Nanobody swaps against a MIP18 family-like protein from Caldisericum exile

What is the target? It is the MIP18 family-like domain-containing protein from the bacterium Caldisericum exile; the sequence shown may be one domain of it. The binder is a nanobody, numbered here sequentially along its chain. Structures and binding effects alike in this document are computed predictions, not measurements.

Target sequence: MNELERKIIEALKKVKDPETGNDIISENLVYGFTPKEQYIKVFVSFEGSTPTCNFCKAISWTIIDKISSEIISALKEIGFETVEVVEELNPKLIYKAG
Starting binder sequence: QVQLVESGGGVVQTGDSLMLSCTVSGHSGRISVMGWFRQTPRKQREFVAAIRSSSGYAIYGNSVKGRFTVSRDNAKNMVYLRMNSLKPEDTAVYFCAVAKLFYDDLDEEDNYDYWGQGTQVTVSS

Structure prediction before any mutation:
Amino acid sequence: MNELERKIIEALKKVKDPETGNDIISENLVYGFTPKEQYIKVFVSFEGSTPTCNFCKAISWTIIDKISSEIISALKEIGFETVEVVEELNPKLIYKAG
Amino acid sequence: QVQLVESGGGVVQTGDSLMLSCTVSGHSGRISVMGWFRQTPRKQREFVAAIRSSSGYAIYGNSVKGRFTVSRDNAKNMVYLRMNSLKPEDTAVYFCAVAKLFYDDLDEEDNYDYWGQGTQVTVSS
Repeated sequence: MNELERKIIEALKKVKDPETGNDIISENLVYGFTPKEQYIKVFVSFEGSTPTCNFCKAISWTIIDKISSEIISALKEIGFETVEVVEELNPKLIYKAG
Repeated sequence: QVQLVESGGGVVQTGDSLMLSCTVSGHSGRISVMGWFRQTPRKQREFVAAIRSSSGYAIYGNSVKGRFTVSRDNAKNMVYLRMNSLKPEDTAVYFCAVAKLFYDDLDEEDNYDYWGQGTQVTVSS
């Protein structure tokens, strides 16, 4: 793992799930990321992050929007100009771009 | 934590098929990438194949493309390697590996967090 990848992971760890207080890396919401110069794509799963079960709750769009916005802000703080947050199960689904 | 156990290795003849399995157990939540690497005594570890657990997107090393197929069963936490048209140069110890996050090309071994102990495949002339 190089220094840029470490910085990206540390930035993503600052983003918390507002329901649990846990960071999105620890909660396994982030599958991965692909940096390219000043652009980065972050792969998350809000659709398939939990096991199928009767007591599991769908994550609300309000929480998705807040987490996605915080991902963008955190990665811009470390120097990226363009950040996309996409769904791992369907990467054509862009949750937020900025 | 995460433990990987390979099985299915053995001695076969040129042209034969063989299927390797890897059971991923222990606990940490989900795995994002599952891969296979192989090692001979004289060479660095070589990338064989990898699959993204969620989408099923797979990539292959050039030396095995068209002959090998990687697949997974997420319900059983297993990854498989179907090896067809085996050649003596496929003789190696085969390792399965998994990653919780991907941040590099899937064929880079530094991307993988956990490794199995390996299973020997020997292909006779």

Where does the binder sit? In the starting model it covers the target's strand residues Y31, G32 and F33, with F43 beside them, helix residue E5, and loop residues N28, V30, E88 and L89. Binder R30 and S32 (CDR1) meet N28 and Y31. R52 and S54 (CDR2) meet E88. L101, F102 and Y103 (CDR3) lie along the strand, and D104 sits near E5, a like charge. Each trial below alters the template, meaning the best design so far, which at first is the starting design.

Trial 1. Verdict on S54→T with Y103→T? In the template, S54 hydrogen-bonds to target E88 and touches L89, while Y103 rests against M1, E5 and F33.
Result: Detrimental, with predicted binding far worse; the template stays. Neither threonine gets a reliable placement in the model. Losing the aromatic ring at 103 may matter, but the paired swaps can't be separated.

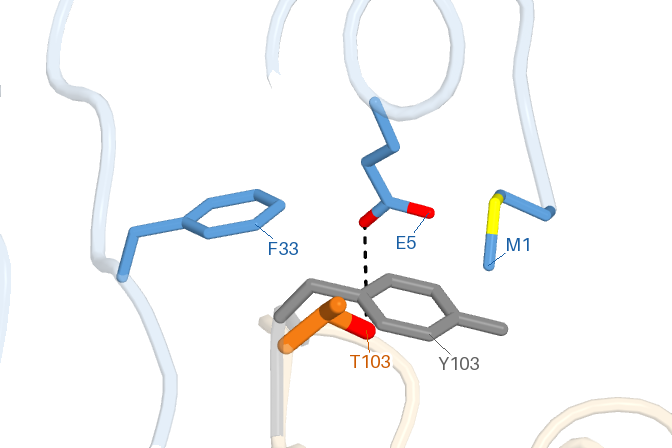
Close-up of Y103→T, with the old side chain gray, the new one orange, and target residues M1, E5 and F33 blue. The close-ups each come from a single predicted structure, whose polar contacts are dashed; a bond that most other predictions lack is treated as absent in the text.

Trial 2. Would you be so kind as to tell me whether the F102→Y variant binds the target more tightly or more loosely than the template does? F102 shares backbone hydrogen bonds with target Y31 and F33, and its ring lies on Y31, G32 and F43.
Result: More loosely, by prediction, and plainly so; the template stays. Y102 has no dependable pose. The added hydroxyl is polar, which may suit this largely greasy contact poorly.

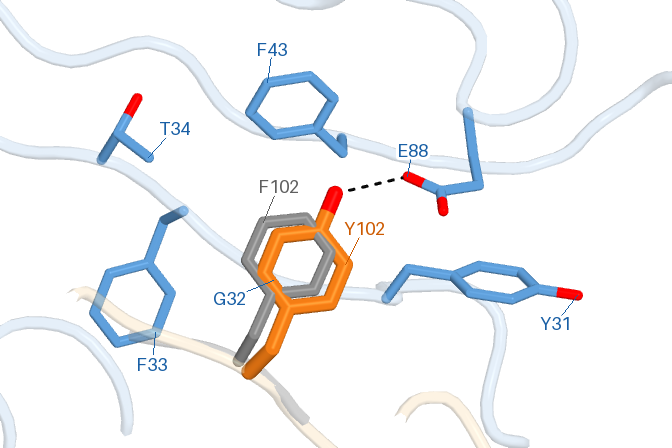
Close-up of F102→Y, with target residues Y31, G32, F33, T34, F43 and E88.

Trial 3. Is predicted binding worse or better with K100→N and Y103→W together? K100 only grazes target N28 and Y31; Y103 touches M1, E5 and F33.
Result: Better, by prediction, and this pair becomes the new template. W103 now reaches E5, I8, I9, F33 and P35, while N100 merely brushes Y31. Elsewhere, S32 hydrogen-bonds to the backbone of Y31, L101 meets F33, F102 meets E88, and D104 no longer crowds E5. Tryptophan's larger greasy surface probably helps, though this trial alone can't divide the credit.

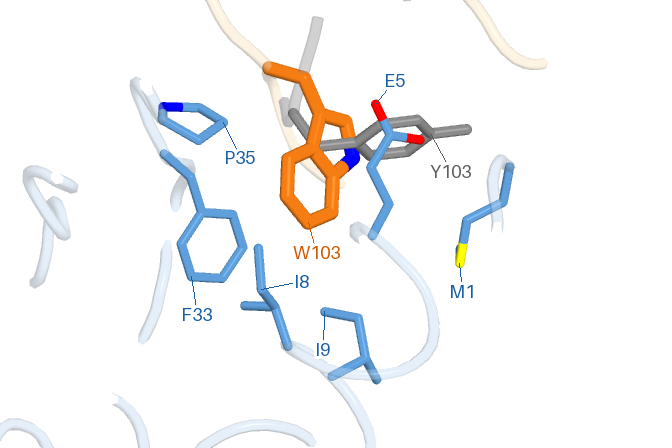
Close-up of Y103→W, with target residues M1, E5, I8, I9, F33 and P35.

Trial 4. Could F102→L cost the binder some of its grip on the target? F102 keeps its backbone bonds to Y31 and F33 and touches Y31, G32, F43 and E88.
Result: Yes, the predicted grip loosens, by a large margin; the template stays. L102 has no trustworthy pose. Leucine is greasy but not aromatic, so the ring itself seems to count.

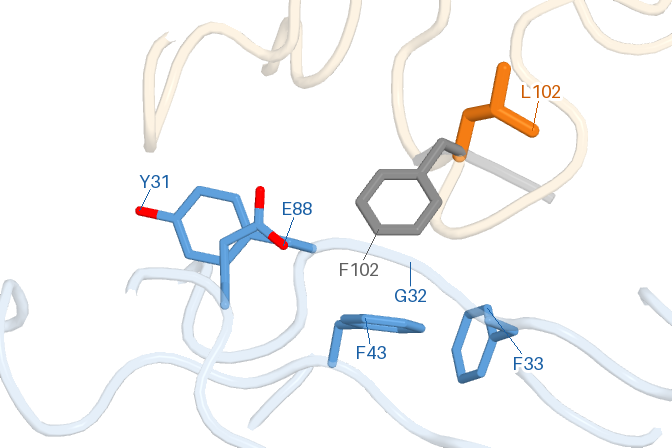
Close-up of F102→L, laid onto the earlier design's pose, with target residues Y31, G32, F33, F43 and E88.

Trial 5. Does the variant with S32→M and L101→V show enhanced affinity over the template? S32 hydrogen-bonds to the backbone of target Y31 and touches its side; L101 lies against V30, Y31 and F33.
Result: No, predicted affinity is greatly diminished; the template stays. Neither new residue is confidently placed. Methionine can't replace serine's hydroxyl and valine is smaller than leucine, but which swap does the harm is unresolved.

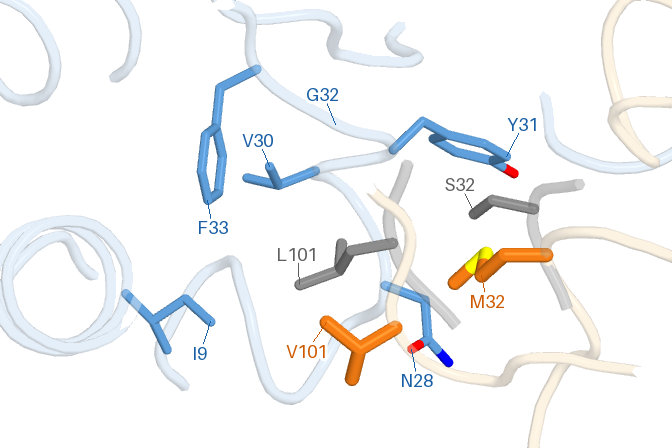
Close-up of L101→V and S32→M, with target residues I9, N28, V30, Y31, G32 and F33.

Trial 6. Could you give me your best estimate of whether S32→D strengthens, weakens or preserves binding? S32 is the small CDR1 residue bonded to the backbone of target Y31.
Result: Weakens it, by this prediction, and severely; the template stays. D32 finds no reliable pose. Aspartate brings a negative charge to a spot that holds a small neutral side chain, a likely penalty.

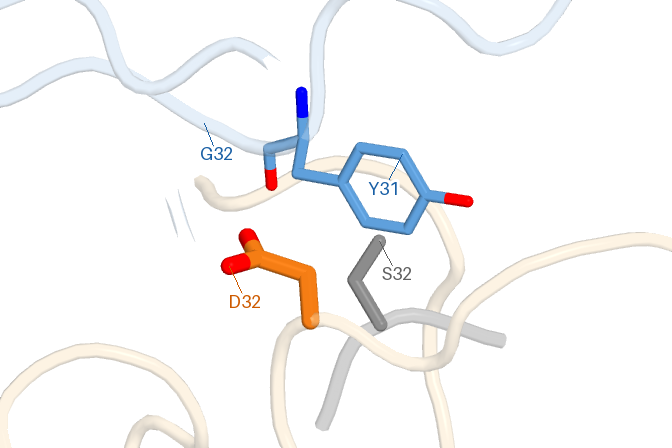
Close-up of S32→D, with target residues Y31 and G32.

Trial 7. Verdict on W103→Y? W103 spans target E5, I8, I9, F33 and P35. This swap restores the starting residue at 103 while keeping N100.
Result: Detrimental, by prediction, and plainly so; the template stays. Y103 touches only E5 and F33, and neighboring L101 loses F33. The smaller ring probably covers too little greasy surface. With N100 unchanged, this supports tryptophan as a real contributor to the gain in trial 3.

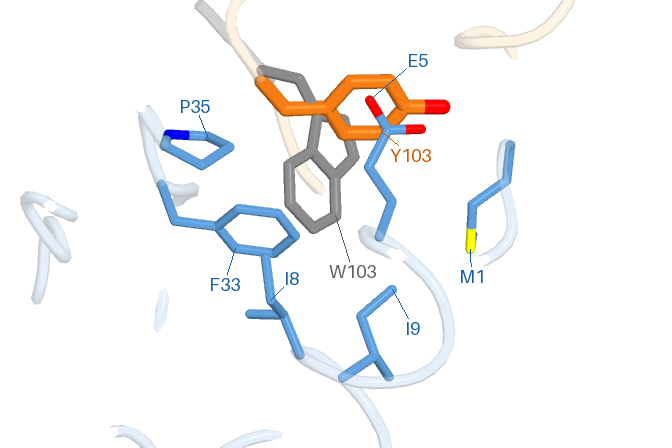
Close-up of W103→Y, with target residues M1, E5, I8, I9, F33 and P35.

Trial 8. Does the variant carrying S54→N and F102→P bind the target more tightly or more loosely than the template? S54 touches Y31 and E88 and hydrogen-bonds to E88; F102 holds the strand through its backbone and ring.
Result: Much more loosely, by prediction; the template stays. Neither replacement is placed with confidence. Proline has no aromatic ring, a plausible part of the loss, but asparagine's share is unknown.

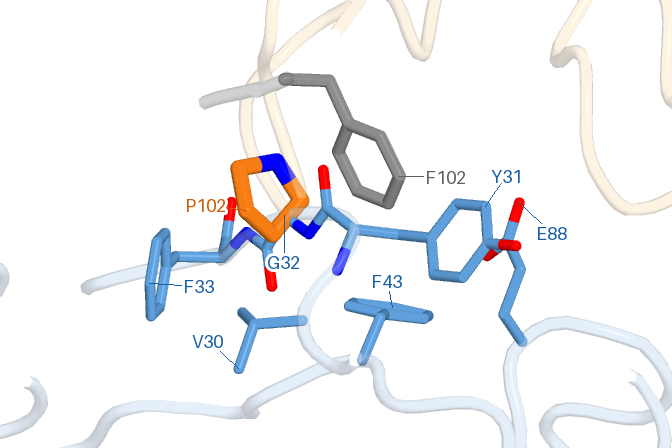
Close-up of F102→P, laid onto the earlier design's pose, with target residues V30, Y31, G32, F33, F43 and E88.

Trial 9. Is predicted binding worse or better with W103→F and D104→M? W103 covers E5, I8, I9, F33 and P35, and D104 shares a backbone hydrogen bond with F33.
Result: Worse, by a wide predicted margin; the template stays. The model gives no sure position for either residue. Phenylalanine is smaller than tryptophan and methionine lacks aspartate's charge; the blame can't be split here.

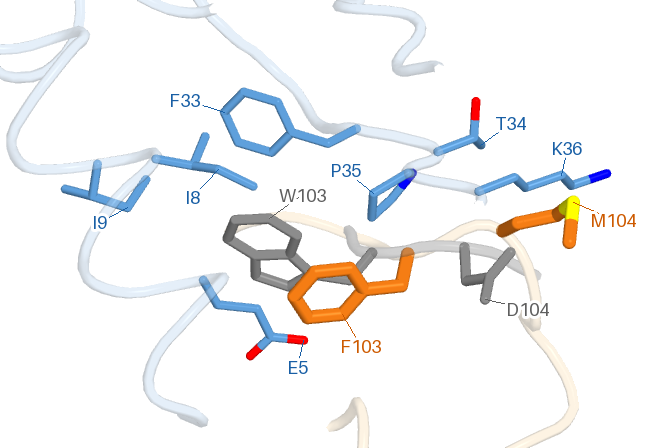
Close-up of W103→F and D104→M, laid onto the earlier design's pose, with target residues E5, I8, I9, F33, T34, P35 and K36.

Trial 10. Could F102→S cost the binder some of its grip? F102 is the ring resting on Y31, G32, F43 and E88, with backbone bonds to Y31 and F33.
Result: Yes, the predicted grip loosens greatly; the template stays. S102 has no dependable pose. Serine is small and polar, so it probably can't fill the ring's place.

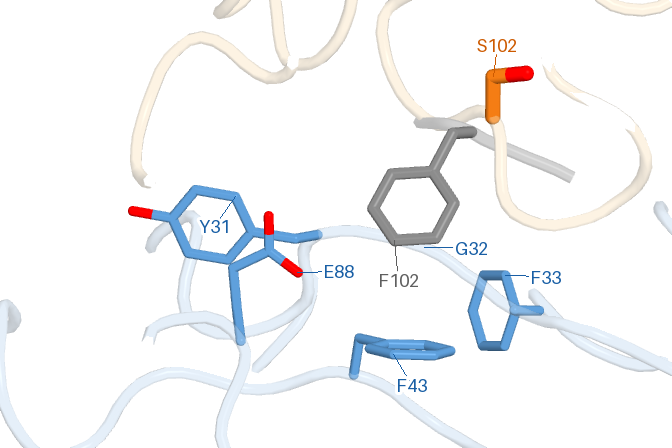
Close-up of F102→S, laid onto the earlier design's pose, with target residues Y31, G32, F33, F43 and E88.

Trial 11. Does the W103→F variant show enhanced affinity over the template? This is one of the trial 9 swaps on its own, with D104 intact.
Result: No, predicted affinity is plainly diminished; the template stays. F103 touches M1, E5, I9 and F33 but misses I8 and P35, and L101 again loses F33. Here too, the smaller ring is the likely reason.

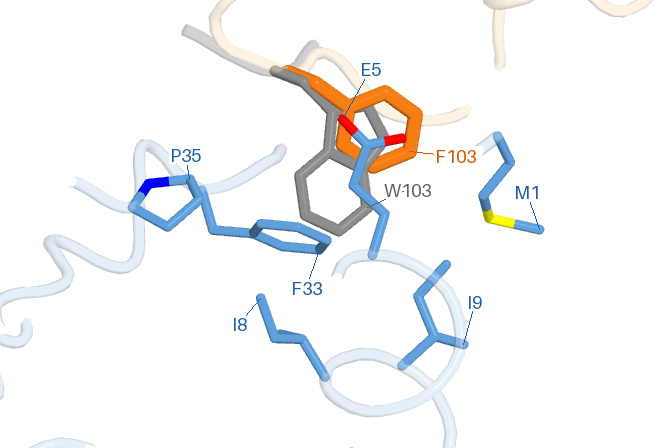
Close-up of W103→F, with target residues M1, E5, I8, I9, F33 and P35.

Trial 12. What is your best estimate: does S54→I strengthen, weaken or preserve binding? S54 touches target Y31 and E88 and hydrogen-bonds to E88.
Result: Strengthens it, by this prediction, and the swap joins the template. I54 gives up the hydrogen bond but lies against Y31, E88 and L89. Its larger greasy side chain likely suits L89.

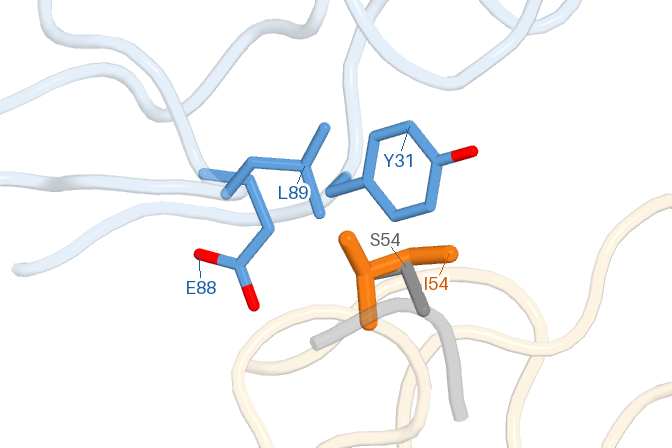
Close-up of S54→I, with target residues Y31, E88 and L89.

Trial 13. Verdict on S32→T with D104→R? S32 bonds to the backbone of Y31. In the current template, D104 shares a backbone bond with F33, touches T34 and forms a salt bridge with K36.
Result: Detrimental, with predicted binding far worse; the template stays. Neither residue is reliably placed. Arginine would set a positive charge near positive K36, a probable problem, though threonine may contribute.

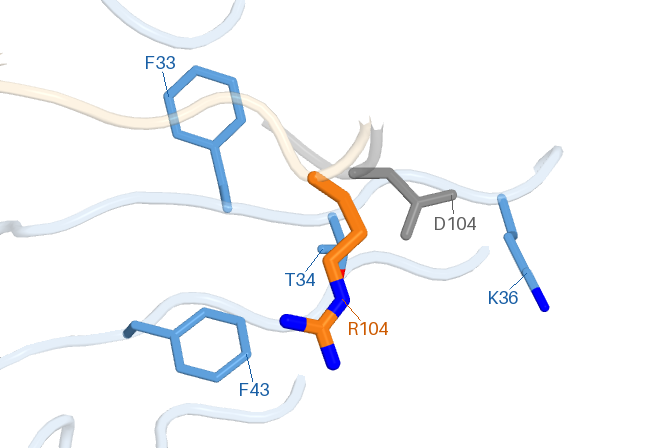
Close-up of D104→R, with target residues F33, T34, K36 and F43.

Trial 14. Would the D104→W variant bind more tightly or more loosely than the template? D104 is the residue paired with target K36.
Result: Far more loosely, by prediction; the template stays. W104 has no confident pose. Tryptophan is uncharged, so losing the attraction to K36 is a likely cause.

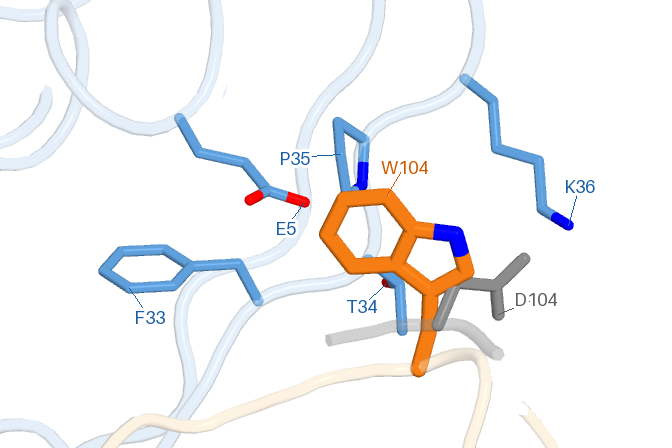
Close-up of D104→W, laid onto the earlier design's pose, with target residues E5, F33, T34, P35 and K36.

Trial 15. Is binding to the target worse or better with R52→F? R52, in CDR2, forms a salt bridge with target E88.
Result: Worse, by a large predicted margin; the template stays. F52 is not dependably placed. Phenylalanine carries no charge to answer E88, which probably explains much of the loss.

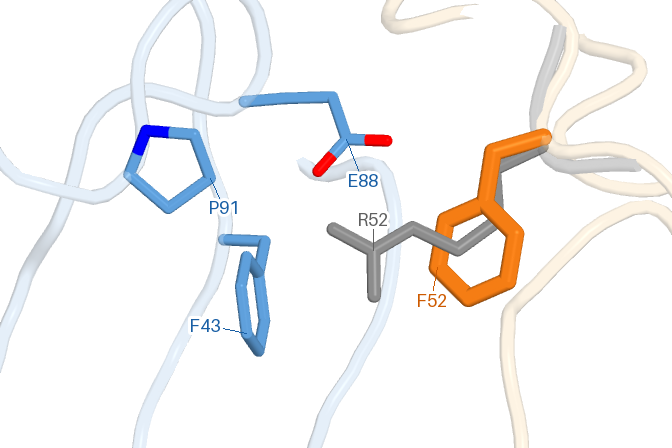
Close-up of R52→F, laid onto the earlier design's pose, with target residues F43, E88 and P91.

Trial 16. Could D104→Y cost the binder some of its grip on the target? D104 again starts with its K36 salt bridge, its T34 contact and its backbone bond to F33.
Result: Yes, the predicted grip loosens greatly; the template stays. Y104 has no sure pose. Like tryptophan, tyrosine lacks the negative charge that K36 appears to want.

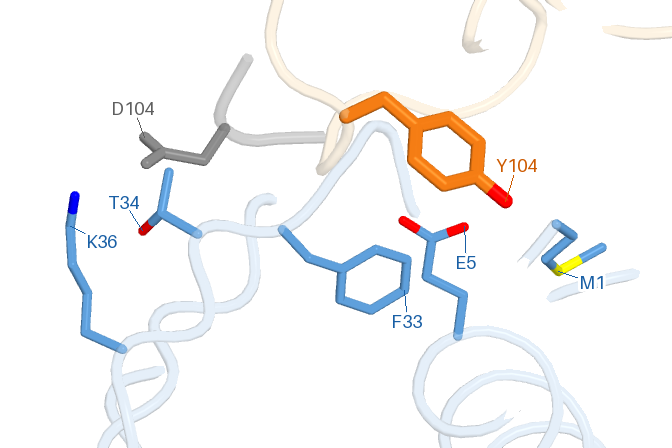
Close-up of D104→Y, laid onto the earlier design's pose, with target residues M1, E5, F33, T34 and K36.

Trial 17. Does F102→Y, tried now on the improved template, show enhanced affinity? F102 has the same strand contacts as before, plus E88.
Result: No, predicted affinity is greatly diminished; the template stays. Y102 keeps all of those contacts and adds a hydrogen bond to E88, and S55 gains L89. W103, however, loses I8, I9 and P35. That loss may matter, but the contacts don't fully explain so large a drop.

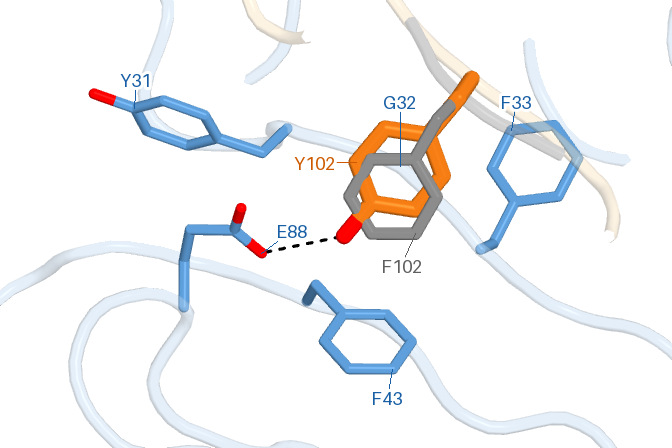
Close-up of F102→Y, with target residues Y31, G32, F33, F43 and E88.

Trial 18. Do F102→R and W103→R together strengthen, weaken or preserve binding? The two aromatic residues cover Y31, G32, F43 and E88 on one side and E5, I8, I9, F33 and P35 on the other.
Result: They weaken it, by this prediction, and severely; the template stays. Neither arginine settles into a reliable pose. Charged side chains probably fit poorly where greasy rings sat, but the swaps' shares are unknown.

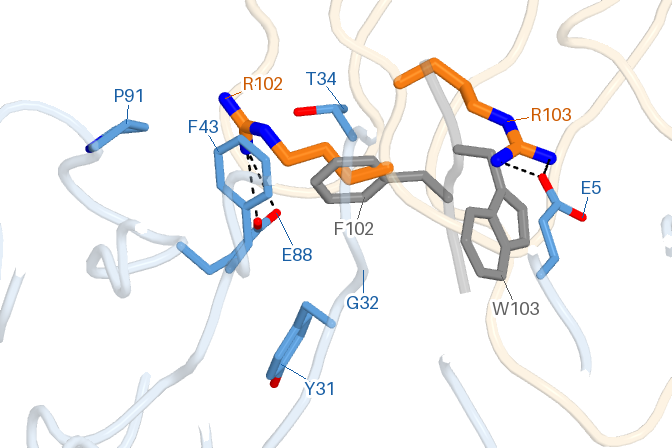
Close-up of F102→R and W103→R, with target residues E5, Y31, G32, T34, F43, E88 and P91.

Trial 19. Verdict on W103→Y, tried again now that I54 is in place? W103 still spans E5, I8, I9, F33 and P35.
Result: Detrimental, with predicted binding far worse; the template stays. Y103 keeps E5, I9 and F33 but misses I8 and P35, and L101 loses F33. The smaller ring is again the likely reason.

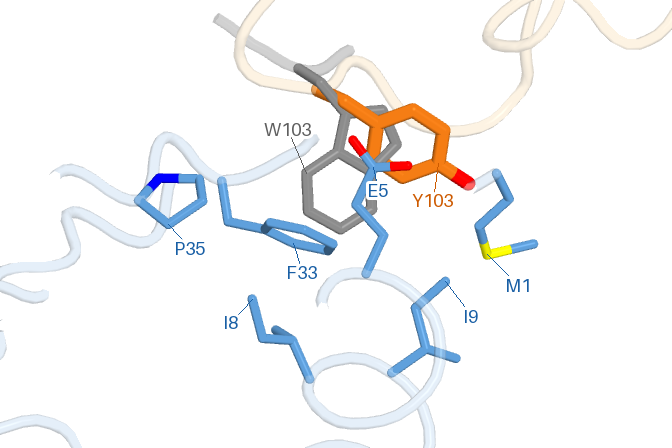
Close-up of W103→Y, with target residues M1, E5, I8, I9, F33 and P35.

Which design is best overall? It is the template from trial 12, carrying K100→N, Y103→W and S54→I. Its predicted binding is far better than the starting design's, and its modelled interface is held with moderate confidence.

Final binder sequence: QVQLVESGGGVVQTGDSLMLSCTVSGHSGRISVMGWFRQTPRKQREFVAAIRSISGYAIYGNSVKGRFTVSRDNAKNMVYLRMNSLKPEDTAVYFCAVANLFWDDLDEEDNYDYWGQGTQVTVSS

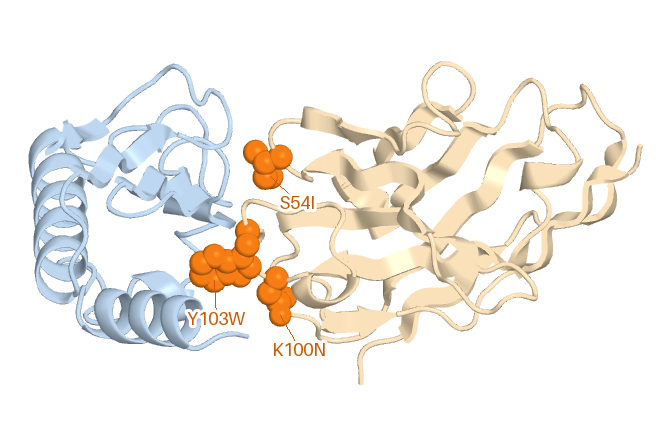
The whole final complex, with the target pale blue, the binder pale orange, and side chains that differ from the start shown as orange spheres.

What does this target want from a binder? The predictions favor two neighboring aromatic residues in CDR3. Position 102 wants phenylalanine: tyrosine, leucine and serine each fall short alone, and proline and arginine fail in paired swaps. Position 103 wants tryptophan, broad enough to cover I8, I9 and P35; tyrosine and phenylalanine are both weaker.

Charge matters at the edges. Position 104 favors aspartate, facing K36: tryptophan and tyrosine fail alone, methionine and arginine in pairs. Position 52 favors arginine opposite E88, though only phenylalanine is tested there.

Position 54 favors a greasy isoleucine beside L89; threonine and asparagine appear only in losing pairs, so their own effects stay open. Position 32 favors a small, neutral serine that can bond to the Y31 backbone: aspartate fails alone, methionine and threonine only in company. Leucine at 101 looks useful, but its one replacement, valine, is never isolated. Nor is asparagine at 100, and R30 is never changed.

What should a designer avoid? The predictions speak against shrinking the ring at 103, altering the one at 102, and discarding the charges that face K36 and E88.